Mutations in an antibody Fv designed against a halobacterial plasmid stabilization protein

Target, plasmid stabilization protein from Halobacteria (possibly a single domain): MNRSRTTRRVLLAGGAAAFGAAIAGCTGDSDSGSGSGSGDDNAVMAGTRNQPTAFVPEELEVSAGTTVTWEWGTDNHNIHVQNQPEGADWPGESEVFNEGHEYSYTFEIPGTYEYICQPHASRGMAGAIVVEE

Starting Fv, with heavy (H:) and light (L:) chains each numbered sequentially: VH: DVQLQESGPSLVKPSQTLSLTCSVTGDSISNEFWSWIRKFPGNRLEYMGFVGYRGRTAYNPSLKSRISITRDTSKNQYYLDLNSVTTEDTATYYCANNYGEYWGQGTLVTVSA VL: DIVLTQSPATLSVTPGNSVSLSCRASQSVMNNLHWYQQKSHESPRLLIKYATTLVSGIPSRFSGSGSGTDFTLSINSVETEDFGMYFCQQDWGFDITFGGGTKLEIK

Computed backbone of the complex, before any changes:
Amino acid sequence: MNRSRTTRRVLLAGGAAAFGAAIAGCTGDSDSGSGSGSGDDNAVMAGTRNQPTAFVPEELEVSAGTTVTWEWGTDNHNIHVQNQPEGADWPGESEVFNEGHEYSYTFEIPGTYEYICQPHASRGMAGAIVVEE
Amino acid sequence: DVQLQESGPSLVKPSQTLSLTCSVTGDSISNEFWSWIRKFPGNRLEYMGFVGYRGRTAYNPSLKSRISITRDTSKNQYYLDLNSVTTEDTATYYCANNYGEYWGQGTLVTVSA
Amino acid sequence: DIVLTQSPATLSVTPGNSVSLSCRASQSVMNNLHWYQQKSHESPRLLIKYATTLVSGIPSRFSGSGSGTDFTLSINSVETEDFGMYFCQQDWGFDITFGGGTKLEIK
């Protein structure tokens, strides 16, 4: 008899809340509660071994003028911009790439930039960059 | 084993709010995305929307002004509210996980004056 | 919205023969296309996920192919239990939609 597979779900921001709160306060079902998977302050993983359909960290806070780097740790991800401050023109990384891809962008305009991975959005793969002055 | 069950009224008057509950047993709703889908007479399926982690939602644009999907993790339930219904909202309503692995049995809701 | 167009609307087949059902997307959904069966008085049942992956417990006579905008569900040697409605569904981003369905009926 097969036991039900236990699938860990990435916790994501709620409706009115942006994409950020899931990382900080995960209740007992989250094994991702040990620190950021990133050693760099301004880096986001697009998928990791333990969270293959998540941006890690889900929310990243940076100062205006900061370059953020995304590194693909797993396959089949893009960065599709959902929302950004007026006047910003962040294109994201609209094409789908696999493990080993890197993408960087320098955020100048303060505000919240929300994005998804289109292949995995319905499975919760979304993130935010919060740019402070 | 995961089971879903819809509950709510089978008859709603036009202009009122249709409210349905999906009760989930066999797993916690906290860590997954949960959907409402309806089937109209004539076998057309319409994806209505989902609620997921932290109450994050996405809705069918044709319903966006009238739909609300919420959840209560302490009761292991999630809900559909559809405002200002018309006879065109008569359908069988299903709850399901967003991956389509688990479905409720469906509940027919008739909107009639 | 990403529109999924299924054809034909109705497909009549004698049990034992093979069929193919078409789903076309109005824009690329890569492999984010899934197939469901719905028999009379039952809930939908997921058959194929991600265009080609057969769901556990589904008979191997079902298979899926395609990517991007053009997708096919194939049933090799249709059995009497296979008659009913078939729907494609895409989940590219948050724009989740179903096709109009193909009715598979006995000839």
């Amino acid at each position: 008899m097969n036991r039900s597979r236990t699938t860990r779900r990435v916790l994501l921001a709620g409706g009115a809340a942006a994409f950020g709160a899931a990382i900080a306060g995960c209740t007992g079902d989250s094994d991702s509660g040990s620190g950021s998977g990133s050693g760099d302050d301004n880096a986001v993983m697009a998928g990791t071994r333990n969270q293959p359909t998540a941006f890690v960290p889900e929310e990243l806070e940076v100062s205006a003028g900061t370059t953020v780097t995304w590194e693909w740790g797993t396959d089949n991800h893009n960065i599709h911009v959902q929302n950004q401050p007026e006047g910003a023109d962040w294109p994201g990384e609209s094409e789908v790439f696999n493990e080993g891809h890197e993408y960087s962008y320098t955020f100048e305009i303060p505000g919240t930039y929300e994005y998804i991975c289109q292949p995995h959005a319905s499975r919760g793969m979304a993130g935010a960059i919060v740019v402070e002055e | 084993d995961v089971q879903l069950q819809e509950s709510g009224p089978s008859l709603v008057k036009p202009s009122q709010t249709l409210s349905l509950t999906c009760s989930v047993t066999g797993d916690s709703i906290s860590n997954e995305f949960w959907s409402w889908i309806r089937k109209f007479p004539g076998n057309r399926l319409e994806y209505m929307g989902f609620v997921g982690y932290r109450g994050r939602t996405a809705y069918n644009p044709s319903l966006k002004s009238r739909i609300s999907i919420t959840r209560d993790t302490s009761k292991n339930q999630y809900y559909l509210d559809l405002n200002s219904v018309t006879t065109e909202d008569t359908a069988t309503y299903y709850c399901a996980n967003n991956y389509g692995e688990y479905w409720g049995q469906g509940t027919l809701v008739t909107v009639s004056a | 919205d990403i529109v999924l167009t299924q054809s034909p609307a109705t497909l009549s087949v004698t049990p034992g023969n093979s069929v193919s059902l078409s789903c076309r997307a109005s824009q690329s959904v890569m492999n984010n296309l899934h197939w469901y069966q719905q028999k009379s008085h039952e809930s939908p049942r997921l058959l194929i996920k991600y265009a080609t992956t057969l769901v556990s417990g589904i008979p191997s006579r079902f298979s899926g192919s395609g990517s991007g905008t053009d997708f096919t569900l194939s049933i090799n040697s249709v059995e009497t239990e296979d008659f009913g409605m078939y729907f494609c569904q895409q989940d590219w981003g948050f724009d989740i939609t179903f096709g109009g369905g193909t009715k598979l009926e006995i000839k």

All structures and effects on binding described here were computed, and none was measured.

Round 1. L:N32D, in CDR-L1, ranked far lower than the starting design. The asparagine had formed a hydrogen bond with the backbone of target P119, and with aspartate the model could not place the Fv reliably. Proline has no backbone NH, so its carbonyl was the likely partner. An asparagine amide can donate to a carbonyl whereas a charged aspartate cannot, which probably accounted for the drop. The starting design remained the current lead.

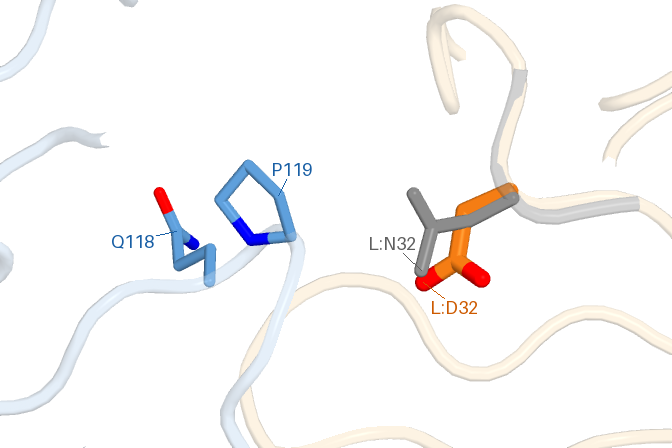
L:N32D overlaid on the earlier pose near target Q118 and P119, with the old side chain in gray, the new one in orange and target residues in blue. Here and below, any dashes link polar atoms that lie close in one sampled model; some don't hold up in repeat predictions, and the text doesn't count them.

Round 2. L:G93H, in CDR-L3, gave a much poorer predicted binder and was not kept. The glycine had made a hydrogen bond from its own backbone to that of target Q118, and the variant had no dependable pose. Such a bond brings two main chains close together, so the imidazole ring may have lacked room, or the loop may have needed a conformation that glycine adopts most easily.

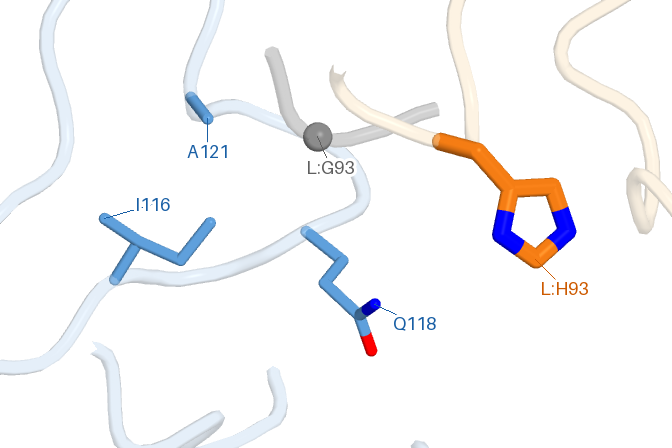
L:G93H overlaid on the earlier pose, with target I116, Q118 and A121.

Round 3. With H:Y53D, in CDR-H2, the Fv was more likely to bind, by the model, and this variant became the current lead. Neither the tyrosine nor the aspartate held a persistent contact with the target, although the pose moved. Replacing a large aromatic ring with a small acid may have acted indirectly, but the contacts at this position did not explain the gain.

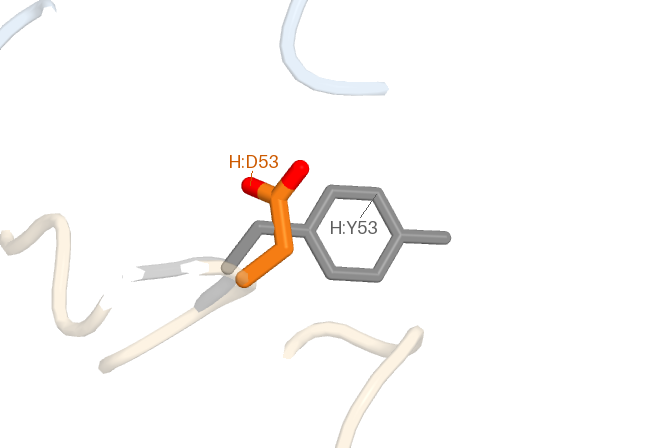
H:Y53D, with the old binder overlaid on the new pose and no target residue near enough to be drawn.

Round 4. H:F33Y, in CDR-H1, ranked about level with the current lead. Tyrosine lay against target R123 and G124 just as phenylalanine had, and in a shifted pose L:W92 also reached target V96. The added hydroxyl formed no hydrogen bond to the target and appeared to be tolerated without being useful. The phenylalanine was retained.

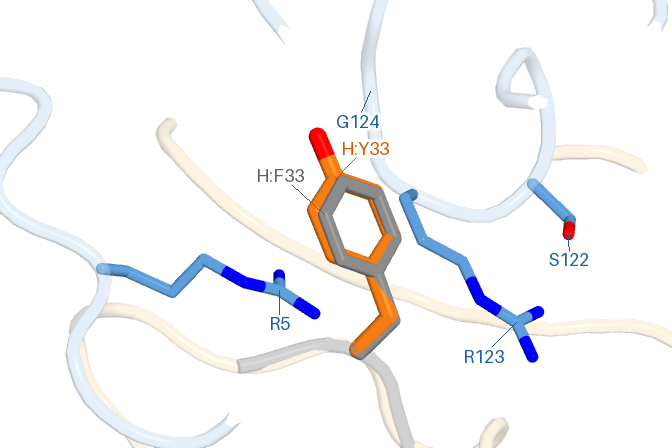
H:F33Y, with the old binder overlaid on the new pose, beside target R5, S122, R123 and G124.

Round 5. L:W92Q, in CDR-L3, left the Fv far less likely to bind, by the model. The tryptophan had rested against target Q118 and P119, and no trustworthy pose emerged without it. An indole offers a broad, flat face that suits a proline ring, and the smaller, flexible, polar glutamine presumably could not replace that surface. The mutation was dropped.

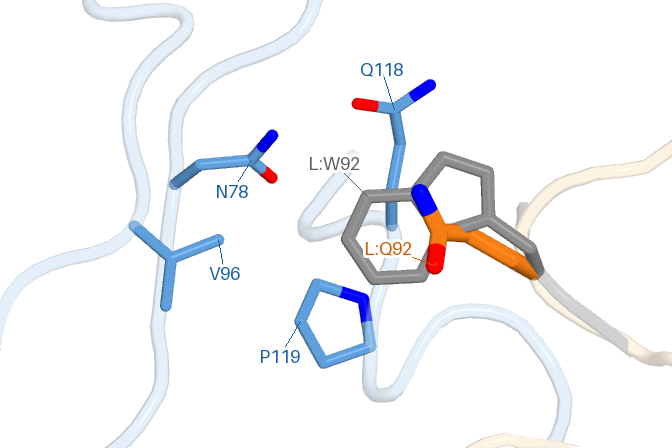
L:W92Q overlaid on the earlier pose, with target N78, V96, Q118 and P119.

Round 6. L:F94K, also in CDR-L3, ranked far below the current lead and was discarded. The phenylalanine had sat against target F19, I116 and A121, three nonpolar side chains. Lysine kept only the contact with A121, and the Fv adopted a different pose. This hydrophobic patch was probably a poor setting for a charged amine, which is costly to remove from water without a partner.

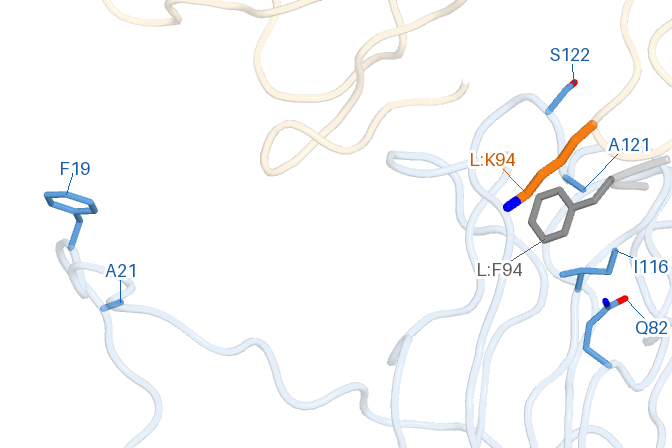
L:F94K with target F19, A21, Q82, I116, A121 and S122.

Round 7. L:G93Q made the Fv a far poorer predicted binder. The glutamine hydrogen-bonded to target Q118 and lay against it, and L:W92 gained a contact with target V96 as the pose shifted. However, the bond between the two backbones was lost, and the new contacts did not compensate. Together with round 2, this suggested that the close main-chain approach left little tolerance for a sizeable side chain. The glycine stayed.

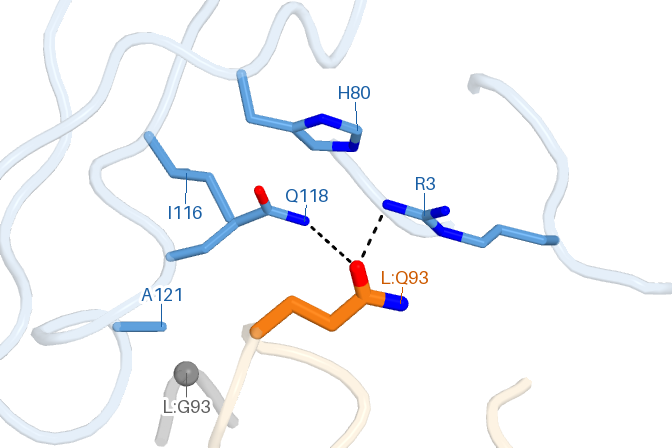
L:G93Q with target R3, H80, I116, Q118 and A121.

Round 8. L:W92K ranked much lower than the current lead and was set aside. As with glutamine, the model found no reliable arrangement once the indole was removed from target Q118 and P119. Lysine has a long aliphatic stem, but it is narrow and ends in a charge. The similar results for a neutral and a charged replacement pointed to loss of the large ring as the likely common cause.

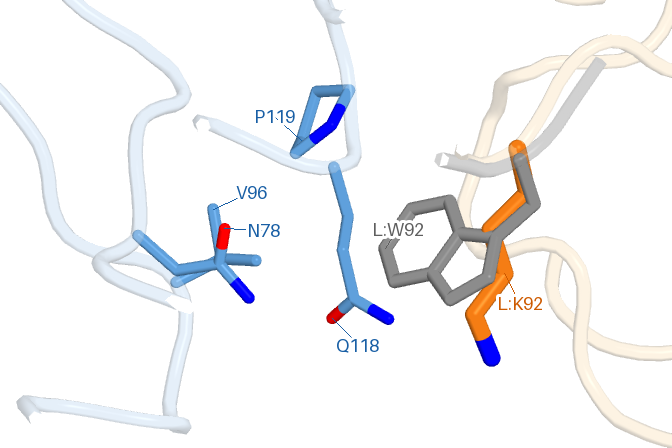
L:W92K with target N78, V96, Q118 and P119.

Round 9. H:R54K, in CDR-H2, left the ranking essentially unchanged. The arginine had formed a salt bridge with target E58 and a hydrogen bond to the backbone of target A24. Lysine kept the positive charge but made neither interaction and only grazed target A22, while L:W92 picked up target V96 in the shifted pose. The arginine's polar contacts thus seemed dispensable, perhaps because water competes well for such groups. The current lead was not replaced.

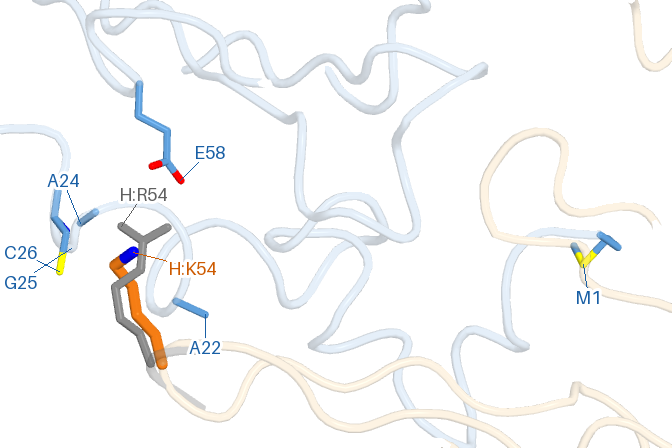
H:R54K with target M1, A22, A24, G25, C26 and E58.

Round 10. After H:Y59F, in CDR-H2, the Fv was about as likely to bind as before, by the model. The tyrosine had only brushed target A13 and F19, and phenylalanine made no lasting contact. The pose shifted, and H:R56 lost its salt bridge with target E58. For a second time, a salt bridge to that glutamate had disappeared at no evident cost. The mutation was not carried forward.

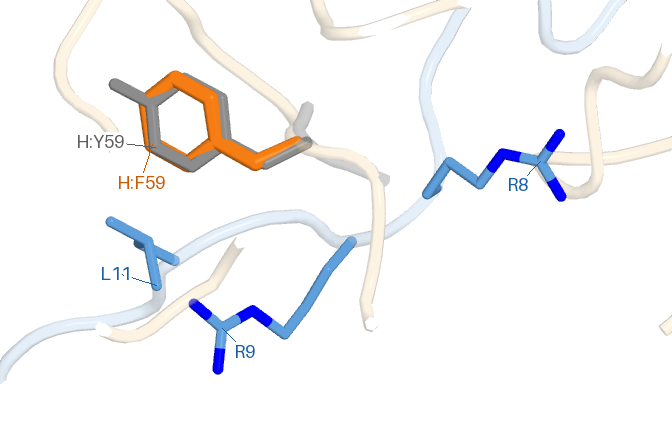
H:Y59F, with the old binder overlaid on the new pose, near target R8, R9 and L11.

Round 11. L:F94L produced a better predicted binder, which took over as the current lead. Leucine preserved the contacts with target F19 and A121 but not that with I116, and the pose shifted. Unlike lysine, it kept the position nonpolar, and its smaller, branched shape may have fitted the patch more comfortably than a ring. L:W92 also gained target V96, but that contact had appeared in rounds 4, 7 and 9 without an improvement and was unlikely to be the whole explanation.

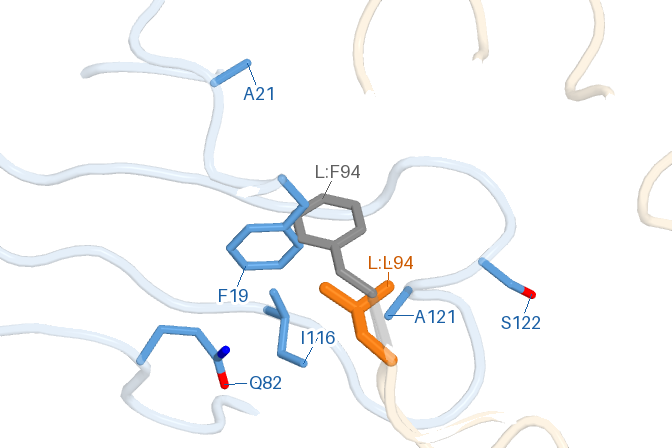
L:F94L with target F19, A21, Q82, I116, A121 and S122.

Round 12. L:N32D, now made in the lead carrying H:Y53D and L:F94L, ranked far lower again. Here the asparagine had both hydrogen-bonded to the backbone of target P119 and lain against that residue. Aspartate, in a shifted pose, was left with only glancing contact with target Q118 and P119. The loss of the bond supported the inference that this position needed a donor, and the asparagine was kept.

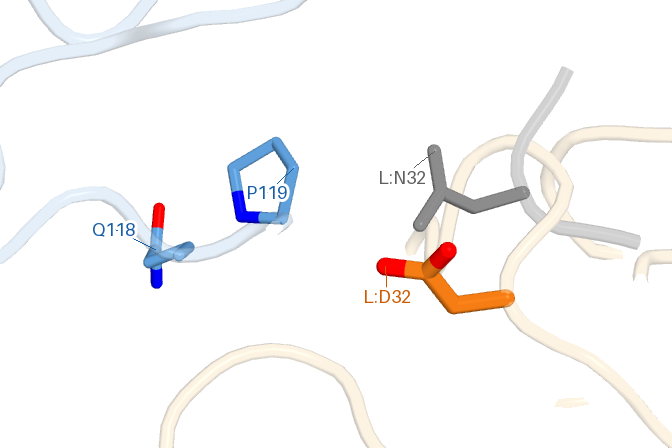
L:N32D with target Q118 and P119.

Round 13. H:F33L was neither a better nor a poorer predicted binder to any clear degree. Leucine maintained the contact with target R123 but lost that with G124. As the pose moved, L:D91 came to rest against target S122 and H:F50 parted from it. Since phenylalanine, tyrosine and leucine all fared similarly, nonpolar bulk beside R123 appeared sufficient, with no need for a ring. The current lead stood.

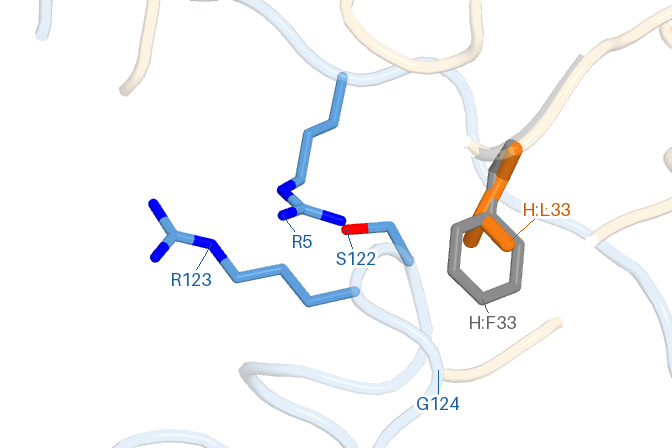
H:F33L, with the old binder overlaid on the new pose, beside target R5, S122, R123 and G124.

Round 14. H:Y99G, in CDR-H3, ranked roughly the same as the current lead. The tyrosine had lain against target R123, and glycine had no stable contact with the target. Aromatic rings often pair well with arginine, yet removing this one made little difference, possibly because H:F33 also covered R123. The tyrosine was nevertheless carried forward, as the variant offered no gain.

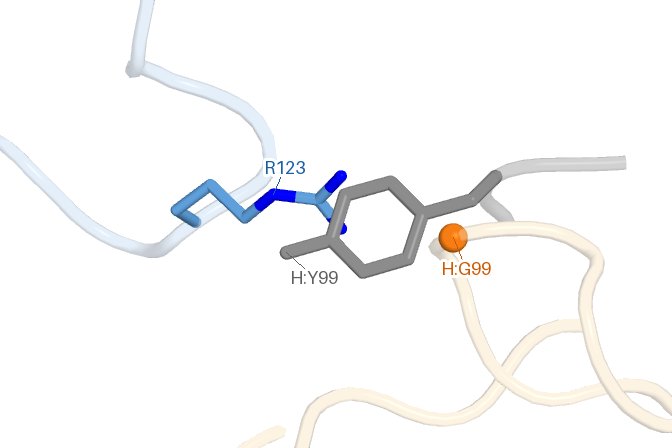
H:Y99G with target R123.

Round 15. L:I96L, in CDR-L3, made the Fv more likely to bind, by the model, and was adopted. Isoleucine had made only marginal contact with target S122, whereas leucine settled against it in a shifted pose. The two residues are isomers, so shape was the probable cause: moving the branch one carbon farther from the backbone may have placed a methyl group closer to the serine.

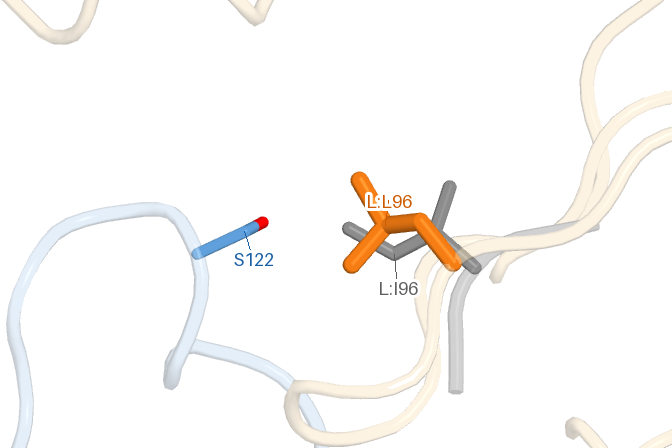
L:I96L with target S122.

The best design overall was that of round 15, carrying H:Y53D/L:F94L/L:I96L. It ranked far higher than the starting design, and its interface was predicted with confidence.

Final Fv: VH: DVQLQESGPSLVKPSQTLSLTCSVTGDSISNEFWSWIRKFPGNRLEYMGFVGDRGRTAYNPSLKSRISITRDTSKNQYYLDLNSVTTEDTATYYCANNYGEYWGQGTLVTVSA VL: DIVLTQSPATLSVTPGNSVSLSCRASQSVMNNLHWYQQKSHESPRLLIKYATTLVSGIPSRFSGSGSGTDFTLSINSVETEDFGMYFCQQDWGLDLTFGGGTKLEIK

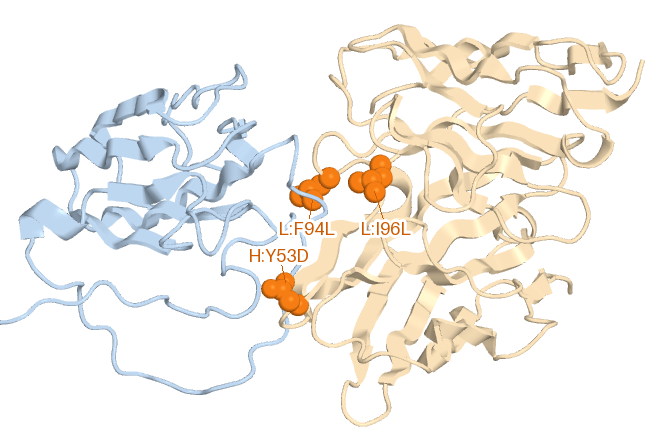
The whole final complex, with the target in pale blue, the binder in pale orange and the side chains that differ from the start as orange spheres.

The predictions favored a binder that fitted closely against the target loop from Q118 to G124, and the most sensitive positions tested were in the light chain. They favored asparagine at L:32, as a likely donor to the P119 backbone; tryptophan at L:92, covering target V96, Q118 and P119; and glycine at L:93, bonding backbone to backbone with target Q118. Leucine was preferred at L:94, where in the final model it met target F19, I116 and A121, and at L:96, against target S122. The changes to avoid were an acid at L:32, a flexible polar residue at L:92, a sizeable side chain at L:93 and a positive charge at L:94.

The heavy chain was more permissive where tested. Aspartate was favored over tyrosine at H:53 for reasons that remained unclear, and H:33 accepted aromatic or aliphatic bulk beside target R123. The H:Y99 ring and either salt bridge to target E58 could each be lost with little predicted effect. The final model also included hydrogen bonds from H:N98 to the target S122 backbone, L:Y50 to target R123 and H:R56 to the target G124 backbone, with H:F50, H:R56 and H:A58 against target F19 and L:M30 against target V96. These positions were never mutated, so their preferences remained untested.